# A nanobody against a winged helix-turn-helix regulator

The target is a winged helix-turn-helix transcriptional regulator from Cyanobacteriota.

Target sequence: MTTISQQSQIKYPHKTIRRAEMALKCAPFRLKLFQEMRSRSVPLSQIANQTGVEKQHIVKPLSELKVENELVWLIQVGLLRREVDGQGITDSFRLTPLGRQLVAKWEAEKQEIPAPSWLTRIQCAIIRWFRLPF

Starting nanobody, numbered sequentially along the chain: EVQLVESGGGLVQAGGSLRLSCAASGRTFSIYYMGWFRQAPGKERTFVARIYWRDGSTYYADSVKGRFTISRDNAKNTVYLQMNSLKPEDTAIYYCAAVAYDDSGKRQDYWGQGTQVTVSS

A model of the two together, with the target as the first chain:
């Protein structure tokens, strides 16, 4: 007898999950941003600068370049997907299935994304810039 | 301050190939990435492909993955779009685009005038 129900769940390697969790912890974005990205694609203009602070996506103003660089890293670890407006070069961002899974975990725990320790920041930098396997 | 000129469009039969070129001039040192968009008759402009200037990484729309290849020649400040296995659905005006950041990190978008690609069945 074989049950099919367990095969319908999306499964990710432990290494993939851990890398994405570390990237999420070290990102300069607030949980609210990722919650909005679950239901809609969020434009870069709503994340950067004072607008991003006003919308509670970031704590302090970050330039559009800084924000784009940080979002690109989150795409590379599989948390986000870039979407482009069909009328121009407007960039917007949405959660992937992995990203939705991780955000739901943090919501269930009623935690904001925790500030990383200095050791965790070093680990994030190593993963991001040296591409070590985990 | 960045000017973009496309070339290489034309008429081709389905299954054929074309190579588009986009030459950038002006303040090219500030370019972060370049790419291609297309606009079919009566439709909105849509993303096709993008290449990042620093590391050469590429991104493609799902509809063109495996058929189109974006590449660059940094010495000529030129980006290419190799389009293989063309379909009538690829018929569109193809626009080159560039994104640059000024000294304060503010985004600036630049567009070419477009080049027509027509794929006959």
């Amino acid at each position: 007898m074989t049950t099919i129900s367990q095969q319908s769940q999306i499964k990710y390697p432990h290494k993939t999950i851990r890398r994405a969790e570390m990237a999420l912890k070290c990102a300069p974005f607030r949980l609210k941003l990722f919650q909005e990205m679950r239901s809609r694609s969020v434009p870069l203009s709503q994340i950067a600068n004072q607008t991003g602070v006003e919308k509670q996506h970031i704590v302090k103003p970050l330039s559009e370049l800084k924000v784009e660089n940080e979002l690109v890293w989150l795409i590379q670890v599989g948390l986000l997907r870039r979407e482009v407006d069909g009328q121009g070069i407007t960039d917007s961002f949405r959660l992937t299935p992995l990203g939705r899974q991780l955000v739901a975990k943090w919501e269930a725990e009623k935690q904001e994304i925790p500030a990383p320790s200095w050791l965790t920041r070093i680990q994030c930098a190593i993963i991001r810039w040296f591409r070590l396997p985990f | 301050e960045v000017q973009l000129v496309e070339s290489g469009g034309g008429l081709v039969q389905a299954g054929g190939s074309l190579r588009l070129s986009c030459a950038a001039s002006g303040r090219t040192f500030s370019i972060y990435y370049m790419g291609w968009f297309r606009q079919a008759p009566g439709k909105e402009r849509t993303f096709v492909a993008r290449i990042y200037w620093r590391d050469g990484s590429t991104y493609y729309a799902d509809s063109v993955k495996g058929r189109f290849t974006i590449s660059r020649d940094n010495a000529k400040n030129t980006v290419y779009l190799q389009m293989n296995s063309l379909k009538p659905e690829d018929t569109a005006i193809y626009y080159c685009a560039a994104v640059a950041y000024d000294d304060s990190g503010k985004r600036q978008d630049y567009w070419g005038q477009g080049t027509q690609v027509t794929v006959s069945s």

All structures and effects here come from computing and comparing predicted interfaces, not from measurement.

## CDR1 and CDR3 at the target helix

Q: The starting nanobody is our reference until a trial improves on it. Its Tyr101 rests against target Glu64 and Leu65 and hydrogen-bonds to Glu68, while its Arg107 hydrogen-bonds with target Glu64 and Ile89. What do p.Tyr101Ile and p.Arg107Tyr do?

A: The predicted effect is strongly negative, and both mutations are discarded. No reliable complex emerges, perhaps because these CDR3 side chains lose their original hydrogen-bonding groups.

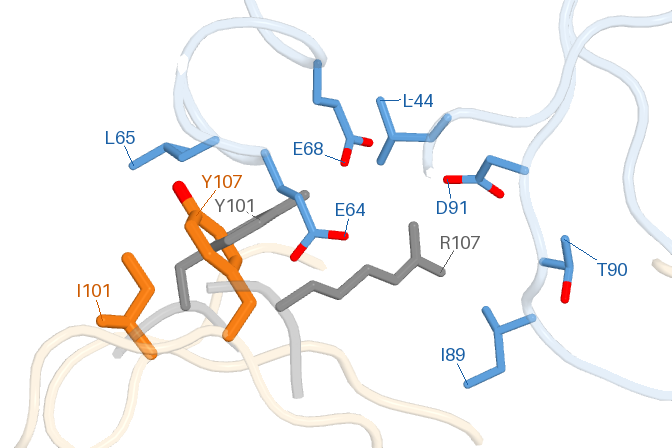
p.Tyr101Ile and p.Arg107Tyr overlaid on the reference pose (old side chains gray, new orange), with target Glu64, Glu68 and Ile89 in blue. Dashes in these pictures mark polar contacts in a single prediction; the description keeps to bonds found in a majority of the models.

Q: What if p.Tyr101Ile comes with p.Ala98Pro, where the alanine only grazes target Ile89?

A: By the model, binding is far less likely. The nanobody's placement is uncertain; the missing ring, a proline-stiffened loop or both could be responsible.

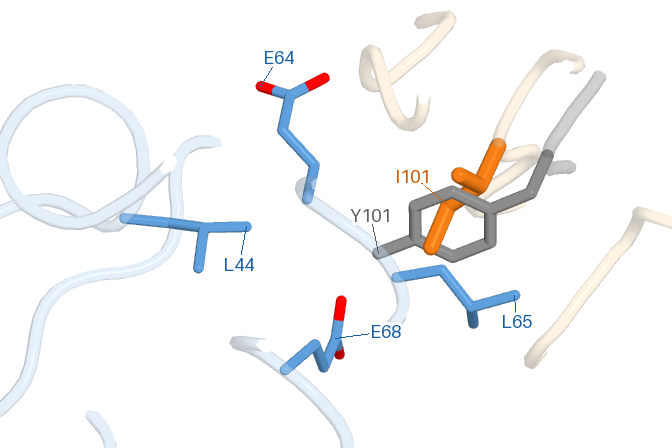
p.Tyr101Ile overlaid near target Glu64, Leu65 and Glu68.

Q: Binder Gly105 shares a backbone hydrogen bond with target Leu65, and binder Lys106 brushes target Glu64. How do p.Gly105Pro and p.Lys106Ile fare?

A: They have a large negative predicted effect. No pose is convincing, possibly because proline forbids a bend that glycine allows.

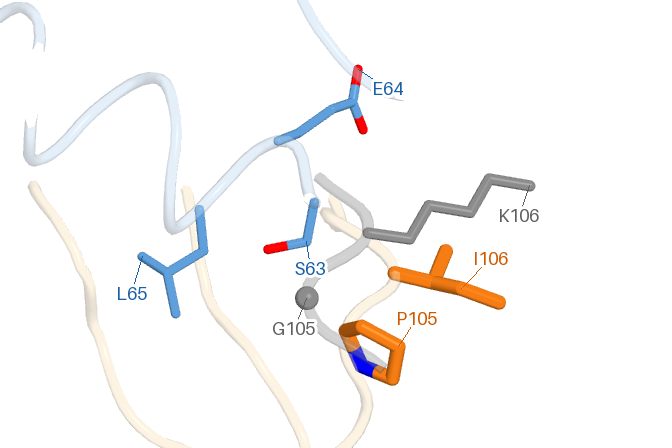
p.Gly105Pro and p.Lys106Ile overlaid beside target Ser63, Glu64 and Leu65.

Q: In CDR1, Tyr32 lies against target Leu65 and Glu68 and hydrogen-bonds to Asn69. What follows from p.Tyr32Trp with p.Tyr101Leu?

A: The model finds this variant much less likely to bind and cannot place it reliably. Greasy bulk alone may be a poor substitute for these tyrosines.

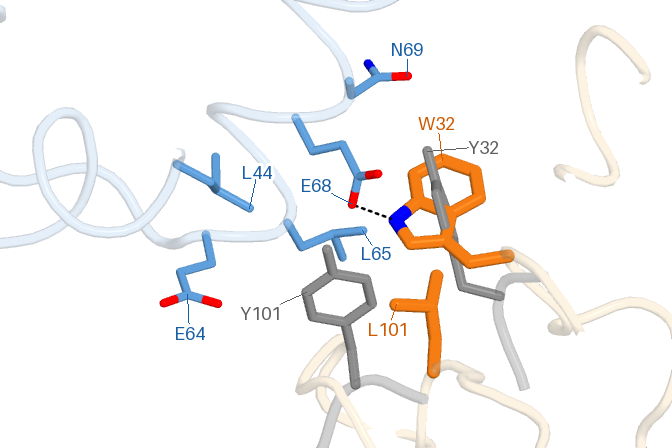
p.Tyr32Trp and p.Tyr101Leu with target Leu65, Glu68 and Asn69.

Q: And p.Tyr32Gln with p.Arg107Leu, replacing the hydrogen-bond partners of target Asn69 and Ile89?

A: The prediction is strongly negative, with no dependable pose. Glutamine lacks the ring and leucine the charge, and either loss might matter.

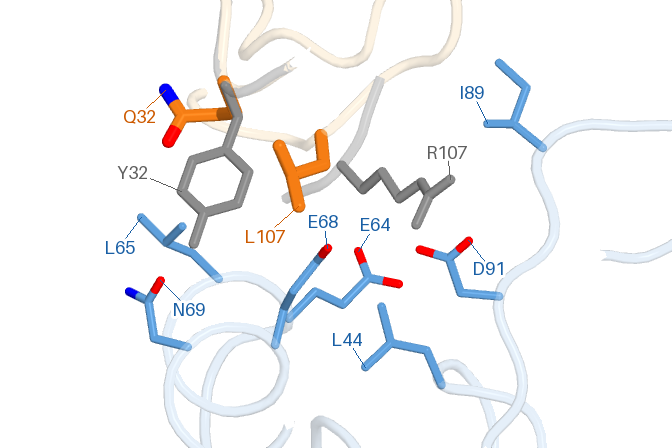
p.Tyr32Gln and p.Arg107Leu overlaid near target Glu64, Asn69 and Ile89.

Q: What about p.Tyr32Asn and p.Arg107Gly at those same contacts?

A: This pair is also far less likely to bind, by the model. Its contacts are unresolved, but such small residues plausibly leave gaps.

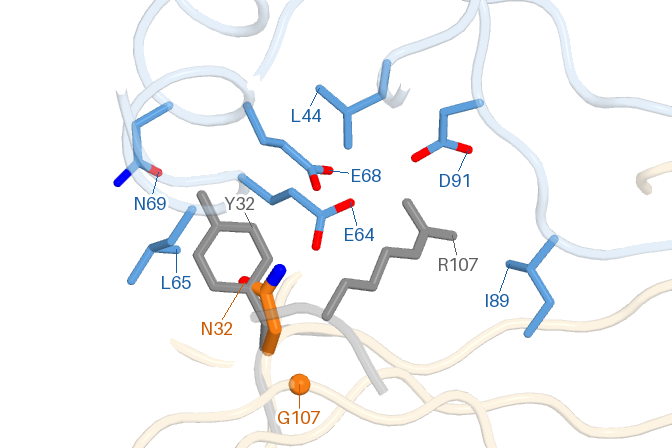
p.Tyr32Asn and p.Arg107Gly overlaid near target Glu64, Asn69 and Ile89.

## CDR2 and its neighbours at the target strands

Q: Binder Ser57 has no consistent partner, and Tyr59 only skims target Ile75. What comes of p.Ser57Asp and p.Tyr59Ala?

A: The predicted effect is positive, and this variant becomes the reference. Asp57 sits near the like-charged target Asp91 and Ala59 grazes target Val84, which hardly explains the gain. Elsewhere, binder Tyr33 gains packing against target Glu68 and Ile89 and a hydrogen bond to Glu68. Binder Glu44 and Arg107 lose hydrogen bonds to target Gln87 and Ile89 respectively, and binder Asp109 leaves Ile89. The benefit may come indirectly from this resettling.

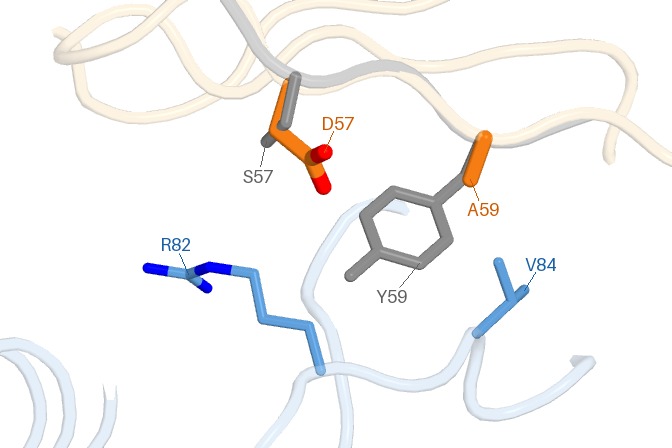
p.Ser57Asp and p.Tyr59Ala near target Arg82 and Val84, with the old binder overlaid on the new pose.

Q: Binder Tyr33 now hydrogen-bonds to target Glu68 and Arg82 and leans on Ile89 and Thr90; binder Ser104 brushes target Ser63. What do p.Tyr33Lys and p.Ser104Val bring?

A: Binding becomes much less likely, by the model, and no clear pose remains. Losing the well-connected ring is the likelier cause, though the trial does not isolate it.

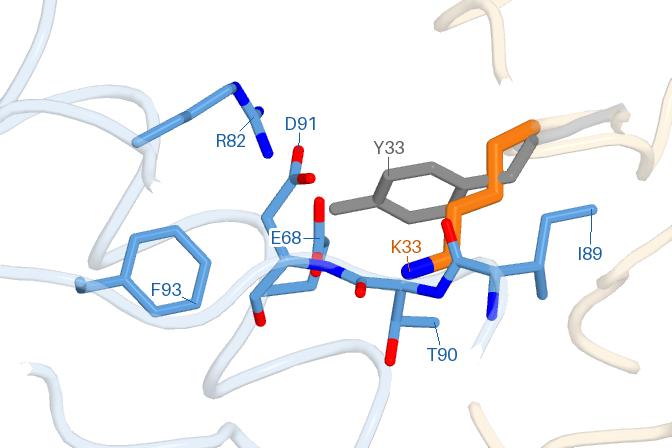
p.Tyr33Lys overlaid among target Glu68, Arg82, Ile89 and Thr90.

Q: Binder Arg50 touches target Ile89 and forms a salt bridge with Asp91; binder Arg107 hydrogen-bonds to target Glu64 and Thr90. How do p.Arg50Lys and p.Arg107Ser compare?

A: Their predicted effect is sharply negative, leaving the complex undefined. Lysine keeps the charge without arginine's forked tip, and serine may simply be too short.

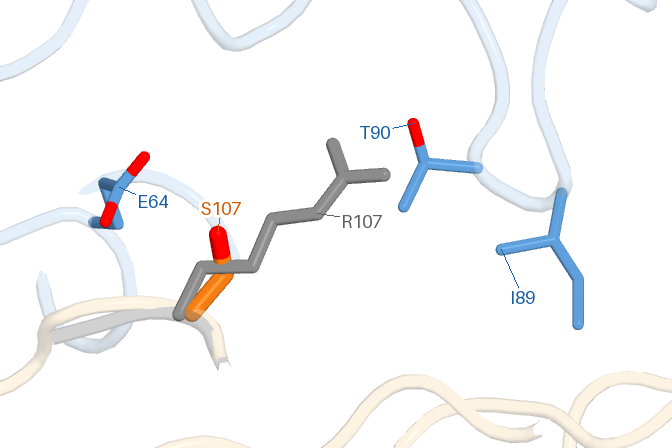
p.Arg107Ser overlaid near target Glu64, Ile89 and Thr90.

Q: Binder Tyr52 lies against target Arg82, while binder Ala97 scarcely reaches target Ile89. What happens with p.Tyr52Val and p.Ala97Ile?

A: The model rates binding far less likely. Val52 only grazes Arg82, Ile97 remains marginal, and binder Tyr33 loses its packing against target Thr90. A broad ring probably supports the arginine better than valine can.

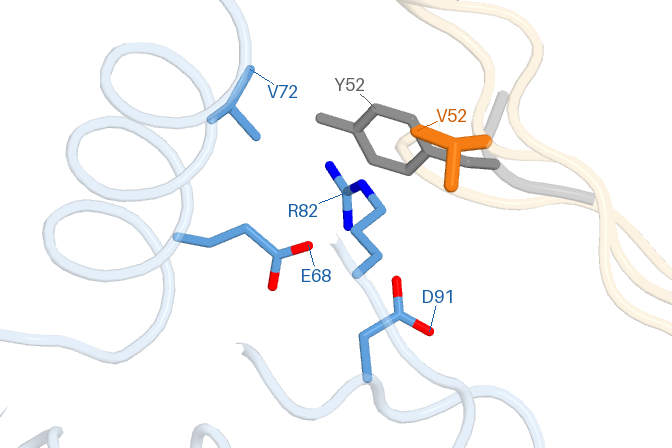
p.Tyr52Val with target Arg82 and Asp91.

Q: Suppose p.Tyr52Arg and p.Tyr101Ala replace the rings beside target Arg82 and the Glu64 to Glu68 stretch?

A: A large negative effect is predicted, without a trustworthy pose. The new arginine may repel Arg82, and alanine would cover little of the helix.

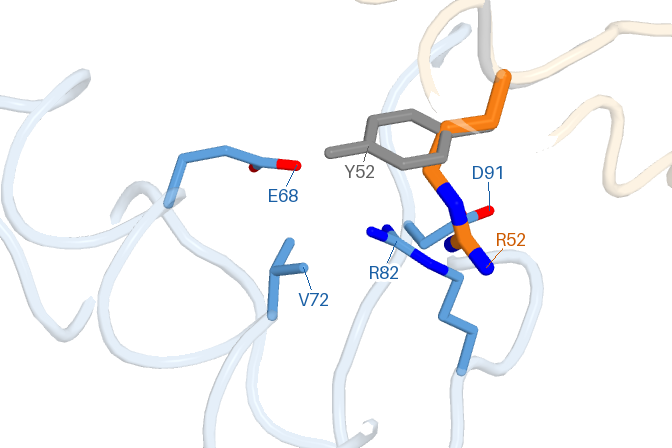
p.Tyr52Arg overlaid near target Arg82 and Asp91.

## The loops around target Ser63 to Val72

Q: Binder Gly105 makes backbone hydrogen bonds with target Glu64 and Leu65, and binder Asp109 has no regular contact. What is the effect of p.Gly105Asp and p.Asp109Gln?

A: The variant is more likely to bind, by the model, so both mutations join the reference. Asp105 trades those hydrogen bonds for packing against target Ser63 and Leu65, while Gln109 finds no steady partner. The pose shifts: binder Tyr32 leaves target Leu65, meets Leu44 and hydrogen-bonds to Asp91, and binder Tyr33 releases target Glu68. Aspartate may suit the partly positive start of the helix, but neither mutation can be credited alone.

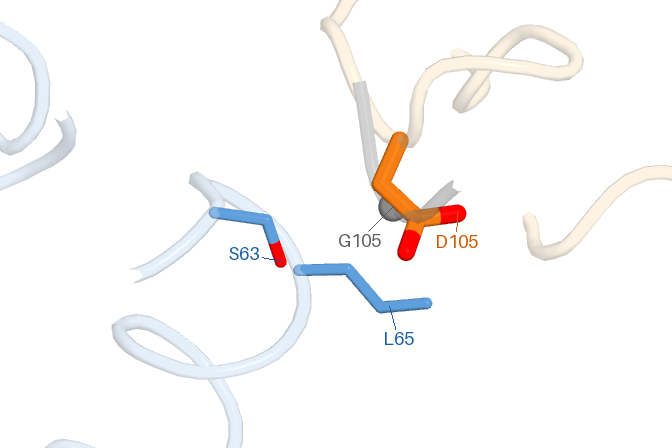
p.Gly105Asp with target Ser63 and Leu65.

Q: Binder Arg54 now forms a salt bridge with target Glu68, hydrogen-bonds to Asn69 and touches Val72. Binder Tyr101 also bonds to Glu68. Where do p.Arg54Lys and p.Tyr101Ala lead?

A: The predicted effect is strongly negative, and the placement unreliable. Keeping a positive charge is apparently insufficient when the ring goes too.

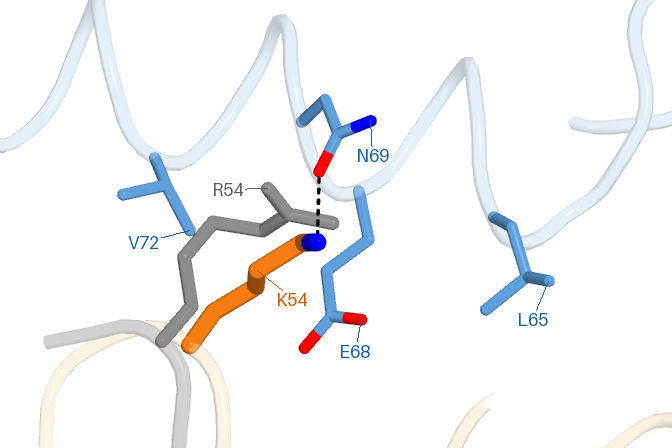
p.Arg54Lys with target Glu68, Asn69 and Val72.

Q: Binder Tyr32 contacts target Leu44, Glu68 and Asp91; binder Tyr52 covers target Arg82, Val84 and Asp91. What of p.Tyr32Gly with p.Tyr52Phe?

A: By the model, this design is much less likely to bind. Gly32 merely brushes Glu68, whereas Phe52 retains Arg82 and Asp91. Binder positions 52 and 59 both lose Val84, and binder Arg54 gains packing against Glu68. The vanished ring at 32 seems the larger loss.

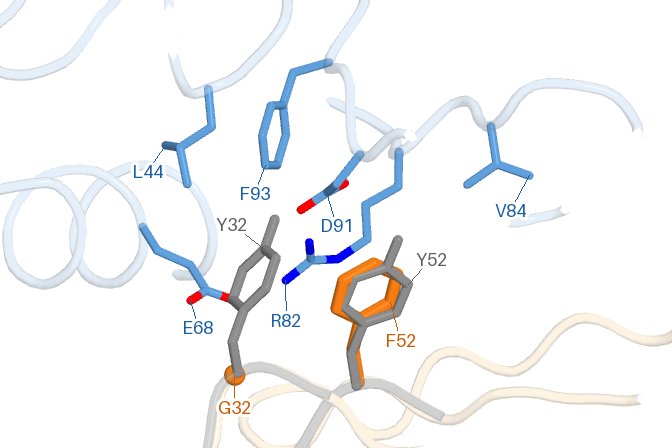
p.Tyr32Gly and p.Tyr52Phe with target Leu44, Glu68, Arg82 and Asp91.

Q: What if p.Arg54His and p.Tyr101Lys move the positive charge between these partners of target Glu68?

A: The prediction is heavily negative, with no credible pose. Histidine is short and mostly neutral, so it probably cannot preserve the salt bridge, and lysine offers no ring.

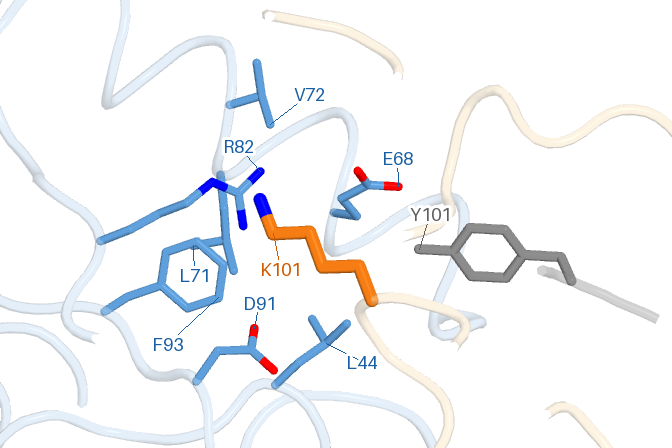
p.Tyr101Lys overlaid near target Leu44, Glu68 and Asp91.

Q: And if those same partners undergo p.Arg54Tyr and p.Tyr101Asn?

A: The model makes binding far less likely, and the reference stands. The contacts are uncertain, but neutral polar groups may not compensate for the lost charge and packing.

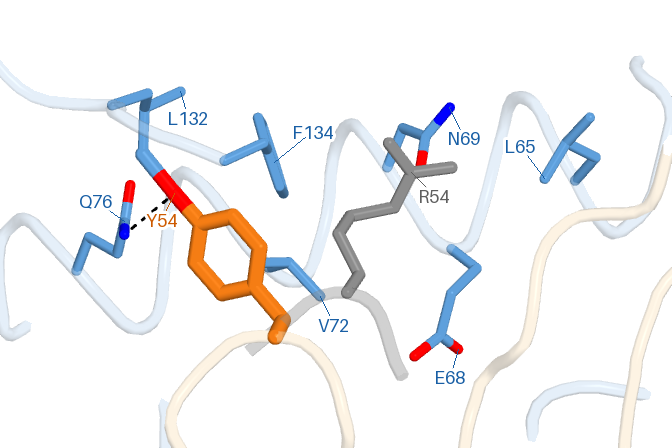
p.Arg54Tyr with target Glu68, Asn69 and Val72.

## The whole interface

The best design carries p.Ser57Asp, p.Tyr59Ala, p.Gly105Asp and p.Asp109Gln. Its interface is confidently modelled, and it is predicted to be far more likely to bind than the start.

Final sequence: EVQLVESGGGLVQAGGSLRLSCAASGRTFSIYYMGWFRQAPGKERTFVARIYWRDGDTAYADSVKGRFTISRDNAKNTVYLQMNSLKPEDTAIYYCAAVAYDDSDKRQQYWGQGTQVTVSS

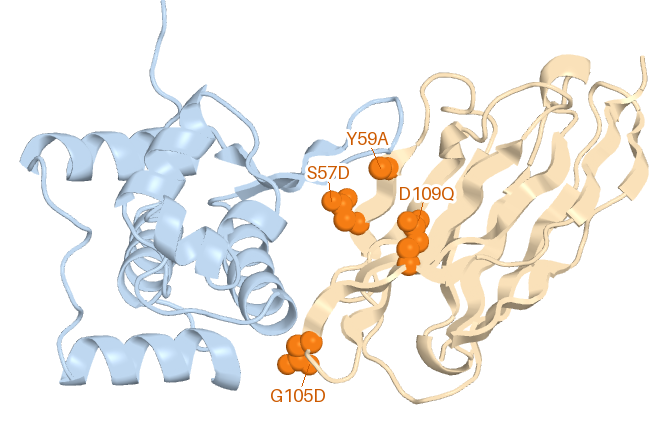
The final complex, with the target pale blue, the binder pale orange and mutated side chains as orange spheres.

The predictions favor aromatic rings supported by complementary charges. At the target's acidic helix, binder Tyr32 and Tyr101 supply broad surfaces, while binder Arg54 and Arg107 pair with target Glu68 and Glu64. At the strands, binder Tyr52 covers target Arg82, and binder Arg50 and Asp55 pair with target Asp91 and Arg82.

The predicted gains come from positions with little side-chain contact beforehand: binder Asp57 with Ala59, and Asp105 with Gln109. The predictions argue against removing the binder's rings at 32, 52 and 101, replacing its arginines at 50, 54 and 107, or introducing lysine at 33 or proline in CDR3. Since every trial pairs mutations, each single-position preference remains an inference.